Side-chain edits in a minibinder against a gammaproteobacterial methyltransferase

A binder for this site on a methyltransferase from Gammaproteobacteria has to cover aromatic and aliphatic side chains, many of them on a long loop, while accommodating the charged groups, amides and backbone atoms around them. Shielding nonpolar surface from water generally helps association, but any polar group buried along with it needs a new partner.

The target sequence is: MTSERNQQTVYQIVKKIPPGCVATYGQVADLSNAPGRARWIGYLLRQSPPEEKLPWHRVVNAKGRISFPEGSEKHAMQRRLLEEEGVVFTRGVIDLKQFQWTFSLPDWLFAPPPE

The starting design, an 85-residue minibinder with three helices, is: NEMSERSLLIPFLIVKARKAYGAELFDNDSILHNVKVLLKRLEAGKERVKNSKKLSEEEKKERVKEIDIVIELTKLQIEEEKAKQ

The two are predicted to dock like this:
Amino acid sequence: MTSERNQQTVYQIVKKIPPGCVATYGQVADLSNAPGRARWIGYLLRQSPPEEKLPWHRVVNAKGRISFPEGSEKHAMQRRLLEEEGVVFTRGVIDLKQFQWTFSLPDWLFAPPPE
Amino acid sequence: NEMSERSLLIPFLIVKARKAYGAELFDNDSILHNVKVLLKRLEAGKERVKNSKKLSEEEKKERVKEIDIVIELTKLQIEEEKAKQ
Repeated sequence: MTSERNQQTVYQIVKKIPPGCVATYGQVADLSNAPGRARWIGYLLRQSPPEEKLPWHRVVNAKGRISFPEGSEKHAMQRRLLEEEGVVFTRGVIDLKQFQWTFSLPDWLFAPPPE
Repeated sequence: NEMSERSLLIPFLIVKARKAYGAELFDNDSILHNVKVLLKRLEAGKERVKNSKKLSEEEKKERVKEIDIVIELTKLQIEEEKAKQ
């Protein structure tokens, strides 16, 4: 029961990654209440049913690289899909400072005011 | 940014709260527990803002308004998570 609920949470999070952004497997794990489970996220995305229509192409590794082997069909497909959304690769690497999915939150929200 | 919807706000807030207050307060097996922890921490943060000696009264008022909005959204998420039980 709990693993299936966590799986649906992963799907819901991945579906919300905006076009033109990427997320890392670790980031998806964190947002899905499964911190430390980045490899599990990779497994879930590879095993997801096609009818879920997950934008799995928007998830990359922590180095900003596609995880599929270079030269593979899935690597080429993921790169093409990301480039169509405006993501830029430089020597196979996505600049995560520019393209990583982020949410602007006030810096003071969880830090105590300076005393 | 399109990520301001409540369904995205709460997960990002939980990630940020986990980093700020420590992973031990959070339960990887219970989203409901984690949203409740978030609420408790937001309410404590509101009190710290109200009691700040560095902020002007105007600045306190504005931050309390922003925190109250987030608190209300967090309470709504708690009810949604309860409904999933």

All structures and effects on binding described here are computed, and however reasonable they look, none has been measured. In the starting model, binder helix 1 runs across target I13, K16, D30 and L31 and reaches the target loop between W101 and F110. Helix 2 meets target N33, L109 and F110, and helix 3 meets target W108. Each mutant is compared with the reference, the best design up to that point, which is initially the starting design.

The L8->W mutant, edited in helix 1, is a poorer predicted binder and is set aside. Leucine lies against target K16 and W101, and tryptophan keeps the same partners, while elsewhere binder I67 picks up target L109. The indole thus adds bulk without reaching anything new, and it may fit this spot less well than the smaller leucine.

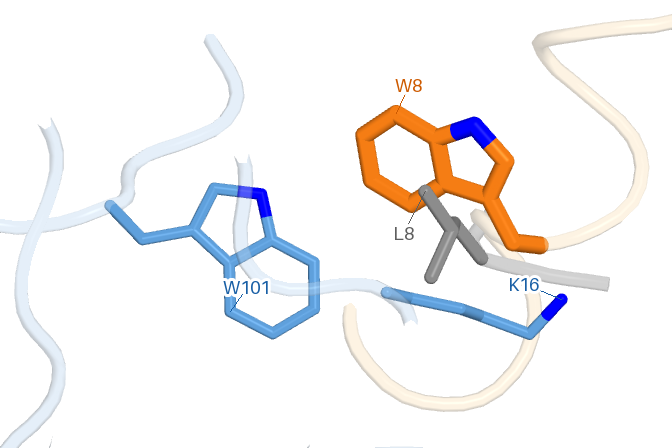
Binder edit L8->W, with the old side chain in gray, the new one in orange and target K16 and W101 in blue. These views use one predicted model apiece and draw its polar contacts as dashes; some don't hold up in repeat predictions, and the text doesn't count them.

With R63->L in helix 3, predicted binding is weaker, so arginine stays. Its long side chain rests against target W108, which leucine only grazes. Binder Y21 gains a hydrogen bond to the target L109 backbone, but binder F12, L38 and E66 lose touch with target T102, F110 and W108, respectively. Leucine, although more hydrophobic, is probably too short to cover the indole from here.

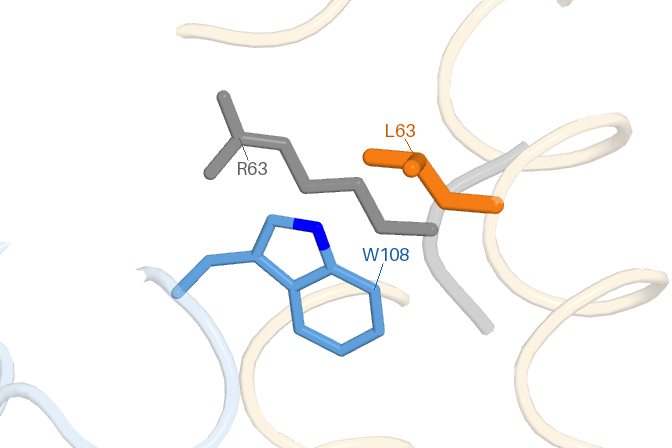
Binder edit R63->L beside target W108.

The E66->F edit, also in helix 3, is computed to be favorable. Glutamate touches only target W108, whereas phenylalanine contacts P106, W108 and L109. A plausible reading is that an aromatic ring suits this nonpolar stretch of loop better than a carboxylate, which is costly to withdraw from water. This mutant becomes the reference.

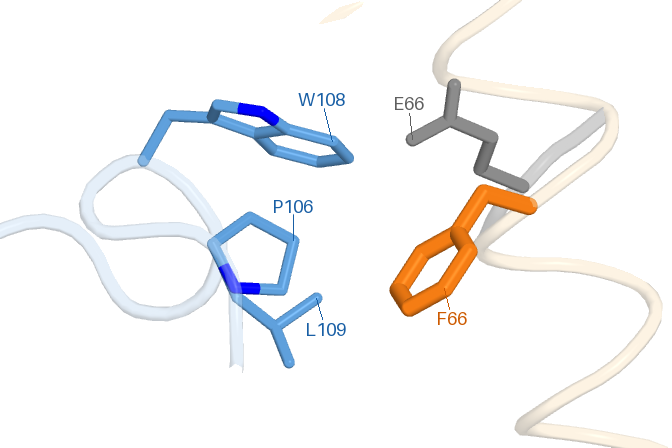
Binder edit E66->F with target P106, W108 and L109.

Predicted binding is about the same after I14->L, and the edit is not kept. Neither isomer makes a lasting contact with the target from this helix 1 position, so moving the branch in the side chain has no evident bearing on the interface.

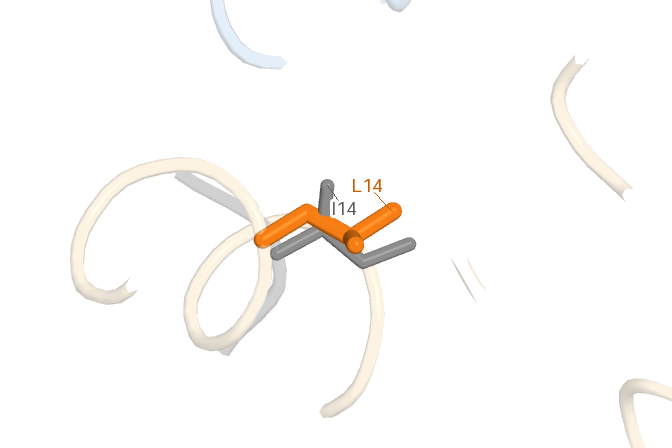
Binder edit I14->L, with no target residue near enough to be drawn.

In helix 1, L9->W is computed to be neutral. Leucine contacts target F103, and tryptophan extends to L105 as well. Meanwhile binder L8 parts from target F103 and binder L42 from target L109. These losses may cancel the added reach, and the reference retains L9.

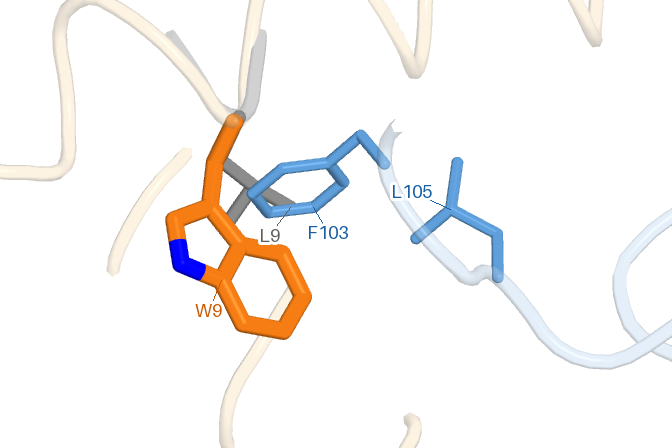
Binder edit L9->W with target F103 and L105.

The A17->I mutant is a poorer predicted binder. Alanine in helix 1 already touches target F110, and isoleucine finds no further partner. Binder Y21 gains a hydrogen bond to the target A111 backbone, while the backbone of binder D27 loses its bond to target N33. The larger side chain may be shifting the way the binder sits.

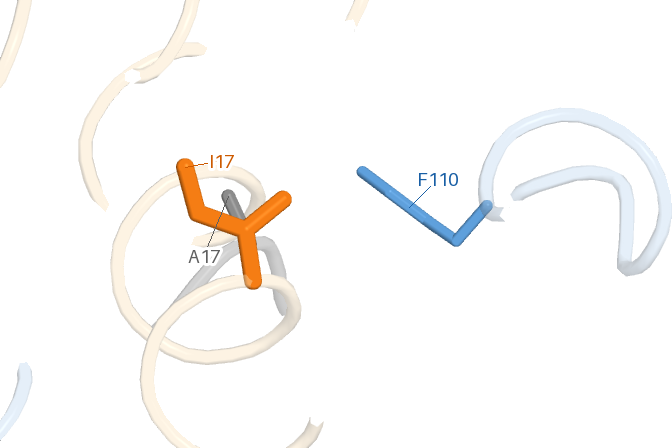
Binder edit A17->I beside target F110.

At the same position, A17->L is computed to be unfavorable. Leucine also meets target F110; a salt bridge appears between binder K16 and target D107, and binder F12 loses contact with target T102. Leucine is well suited to helices and lacks the beta branch of isoleucine, which points to size as the shared difficulty.

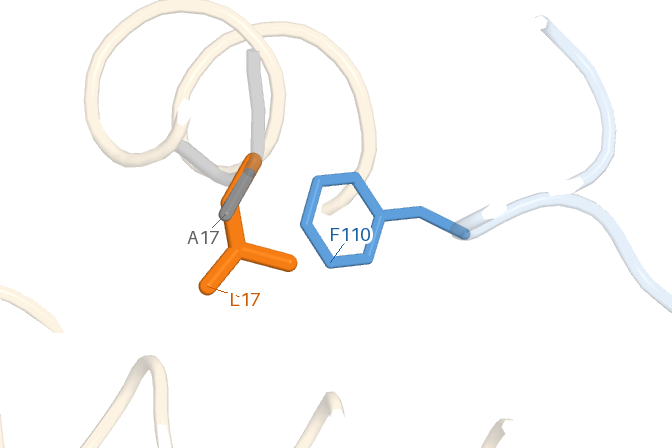
Binder edit A17->L beside target F110.

Predicted binding is weaker for A17->V. Valine keeps the contact with target F110, binder Y21 gains target P113 and a hydrogen bond to the A111 backbone, and binder R41 reaches F110. The bond from binder D27 to target N33 is lost again. Since valine, leucine and isoleucine all fare worse, the space beside the F110 ring appears best matched to a methyl group, and A17 is retained.

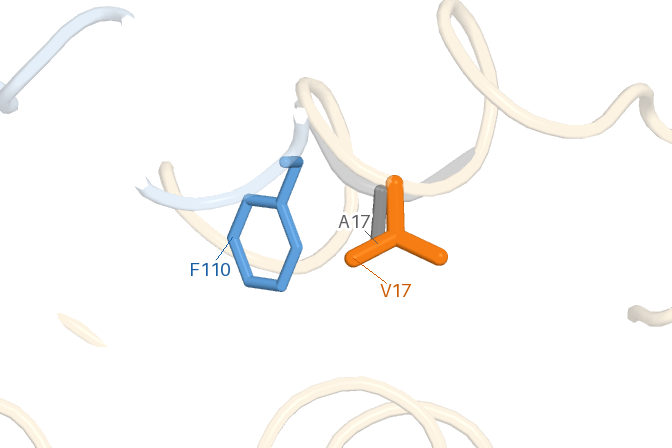
Binder edit A17->V beside target F110.

The L38->W mutant is neither a better nor a poorer predicted binder and is not carried forward. From helix 2, leucine touches target F110 and tryptophan spans L109 and F110, but the nearby binder L42 gives up those same residues. The indole seems mainly to take over its neighbor's role, and a new salt bridge from binder K16 to target D107 brings no evident net gain.

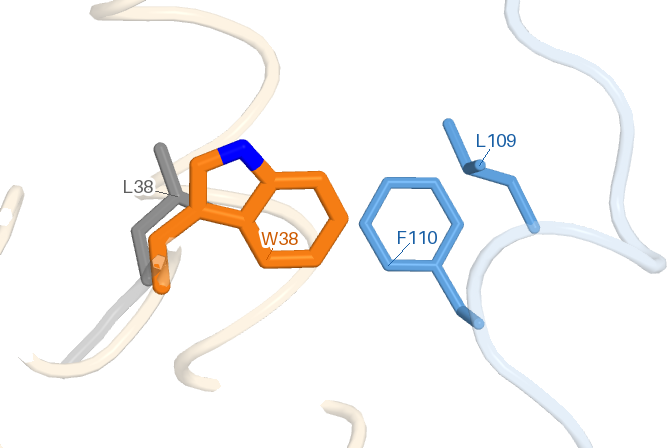
Binder edit L38->W with target L109 and F110.

The V15->K edit in helix 1 is computed to be strongly unfavorable and is discarded. Valine sits against target D30 and L31. With lysine, the binder cannot be placed reliably on the target, so there are no new contacts to interpret. Although D30 might seem to invite a positive charge, the likelier need is for a compact nonpolar group against L31.

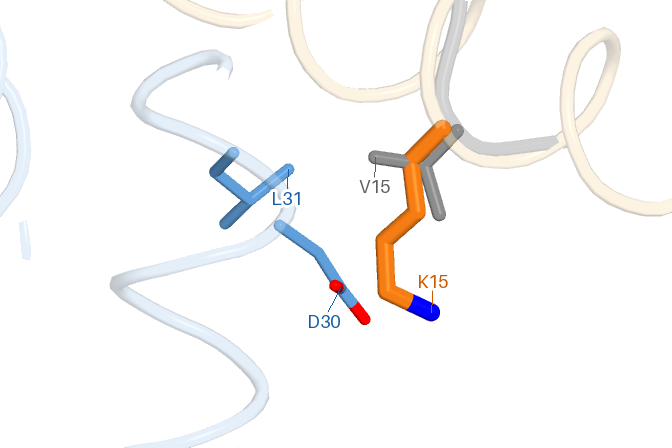
Binder edit V15->K with target D30 and L31.

In the loop between helices 1 and 2, N28->S leaves predicted binding essentially unchanged. Serine loses the contact that asparagine makes with target P35 but preserves the hydrogen bond to target N33. That bond comes from the binder backbone, which may explain the tolerance. The reference keeps N28.

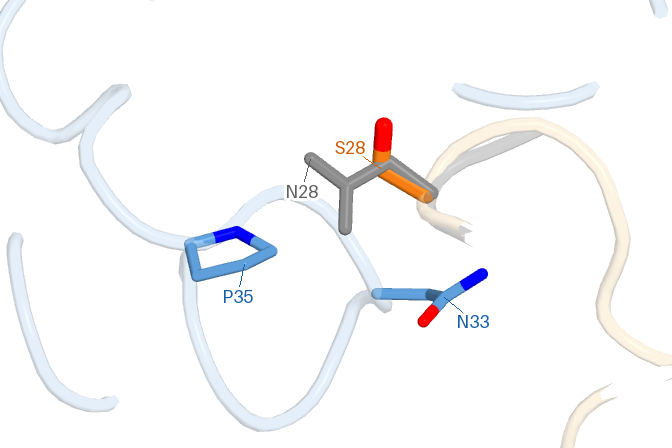
Binder edit N28->S with target N33 and P35.

The charge reversal R41->E in helix 2 is computed to be neutral and is not adopted. Both side chains merely brush target F110, and the only other change is that binder L42 loses target L109. With no charged target partner in contact, the sign of the charge appears to matter little.

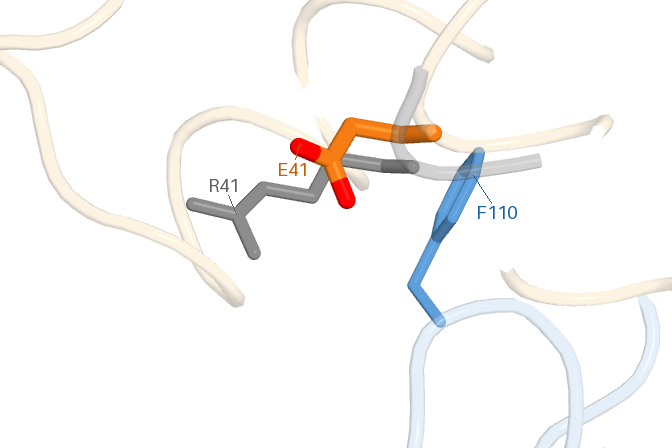
Binder edit R41->E near target F110.

The I31->L mutant is a comparable predicted binder, leaving the reference as it is. Isoleucine in helix 2 lies against target N33, and leucine makes only a glancing contact there. Hydrocarbon against a polar amide probably contributes little, so loosening it costs little.

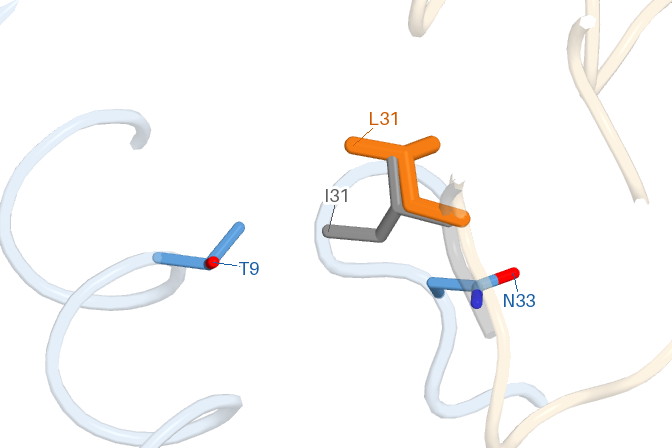
Binder edit I31->L with target T9 and N33.

With G45->E in helix 2, predicted binding is stronger. Glycine has no lasting contact with the target, whereas glutamate lies along target L109 and F110 and hydrogen-bonds to the F110 backbone. Nearby contacts rearrange: binder K16 gains target L109 as binder L42 and F66 lose it, and binder A20 and R41 gain target F110 as binder L13 loses it. The benefit may come from filling a vacant space and from replacing a flexible glycine within a helix. The mutant, carrying F66 and E45, becomes the reference.

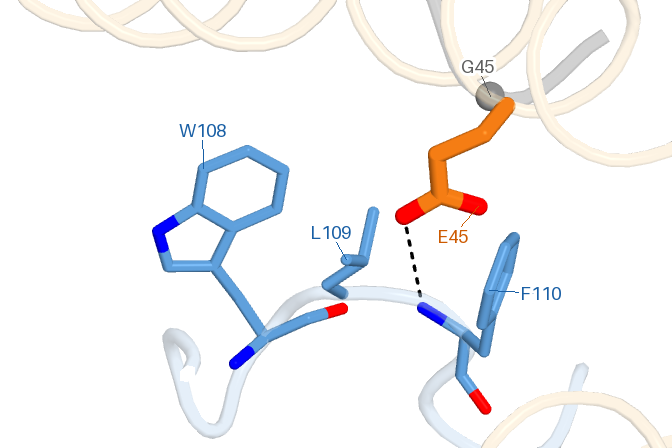
Binder edit G45->E with target W108, L109 and F110.

The S7->N edit in helix 1 is computed to be unfavorable, and serine stays. Although S7 hydrogen-bonds to target K16 in the starting design, it only skims that lysine in the current reference, as does asparagine. The contacts do not explain this result.

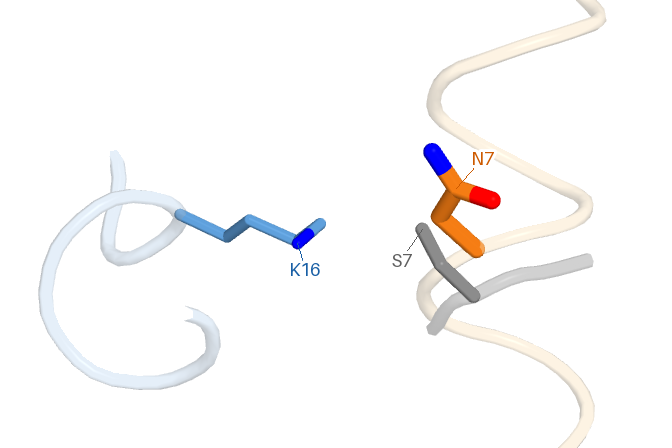
Binder edit S7->N near target K16.

The F12->L mutant is a far poorer predicted binder and is rejected. From helix 1, phenylalanine bridges target L31, on a helix, and the loop residues W101, T102 and F103. Leucine holds only L31 and F103, and binder L9 also loses F103. The broad, flat ring apparently fills a hollow between these parts of the target that a smaller aliphatic group cannot span.

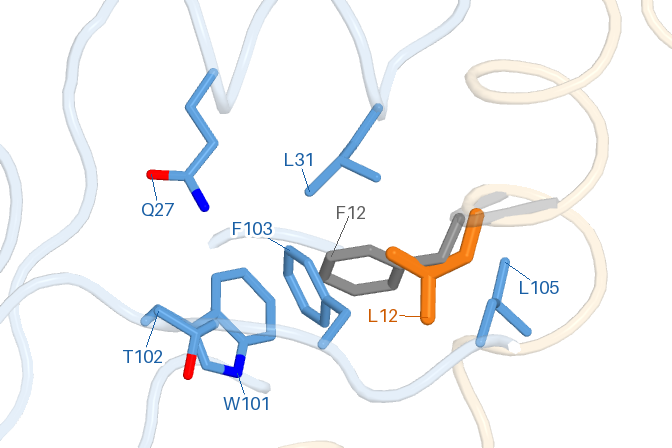
Binder edit F12->L among target Q27, L31, W101, T102, F103 and L105.

For R48->N in helix 2, predicted binding is about level with the reference, which is retained. Arginine hydrogen-bonds to the backbone of target W108, and the shorter asparagine has no persistent target contact. The bond seems to be worth little, perhaps because water can readily replace it.

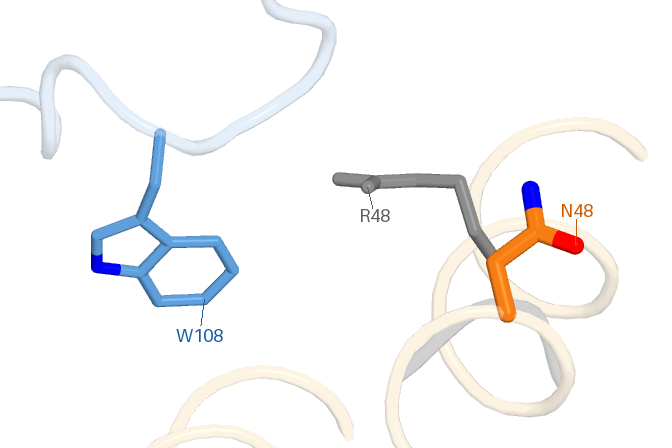
Binder edit R48->N near target W108.

The E45->M edit is computed to be neutral, so glutamate remains. Methionine keeps target F110 and exchanges L109 for A111, without the backbone hydrogen bond. Binder A20 and R41 lose F110, while binder R48 reaches target P113 and binder K54 reaches P114 and E115. This suggests that the advantage over glycine lies more in a long, helix-compatible side chain than in the charge or the hydrogen bond.

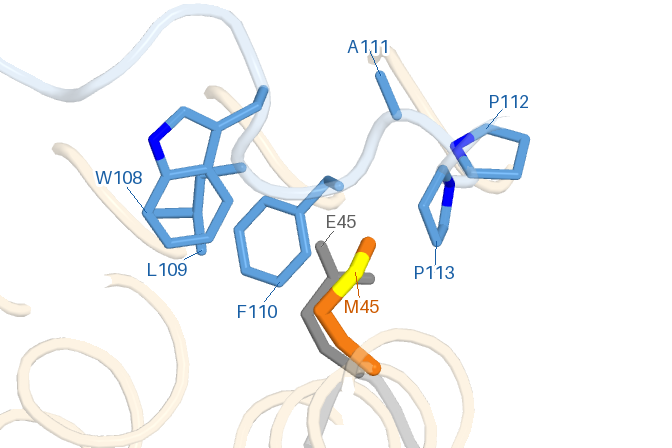
Binder edit E45->M along the target loop from W108 to P113.

After P11->R in helix 1, predicted binding is much stronger. Proline touches target I13, whereas arginine lies against target L31 and hydrogen-bonds to its backbone. The binder's N-terminus also engages, with the N1 backbone bonding to target Q12 and M3 contacting target Q12 and I13. L31 is near the end of a target helix, where backbone carbonyls are often free to accept a donor such as arginine. Removing proline may also let helix 1 adopt a more regular shape, and this mutant does not separate the two effects. It becomes the reference.

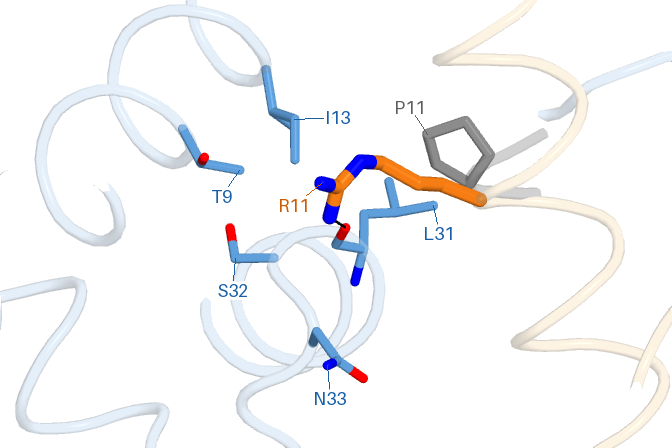
Binder edit P11->R with target T9, I13, L31, S32 and N33.

The best design overall combines E66->F, G45->E and P11->R and is a far better predicted binder than the starting design, with a confidently modelled interface.

Its sequence is: NEMSERSLLIRFLIVKARKAYGAELFDNDSILHNVKVLLKRLEAEKERVKNSKKLSEEEKKERVKFIDIVIELTKLQIEEEKAKQ

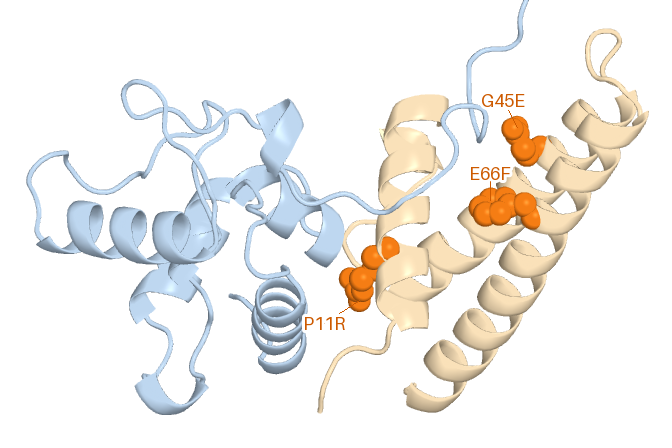
The final complex, with the target in pale blue, the binder in pale orange and the side chains that differ from the start as orange spheres.

The predictions favor a binder whose first helix fits closely over the target's nonpolar surface. That means an aromatic ring at binder position 12 between target L31 and the W101 to F103 segment, a compact nonpolar residue at 15 against L31, and alanine at 17 beside F110. Arginine is preferred to proline at binder position 11, where it can bond to the target L31 backbone. Along the target loop, the models favor a long side chain such as glutamate or methionine at binder position 45 against F110, with phenylalanine at 66 and arginine at 63 covering W108. Target N33 is met by hydrogen bonds from binder N34 and the backbones of D27 and N28.

Predicted binding suffers from lysine at binder position 15, leucine at 12 or 63, larger aliphatic groups at 17, tryptophan at 8 and, for unclear reasons, asparagine at 7. Positions 9, 14, 28, 31, 38, 41 and 48 tolerate the one replacement tried at each without benefit. In general, the predictions favor side chains matched in size and chemistry to the available space, and they give no reward for simply enlarging a nonpolar residue that already touches the target.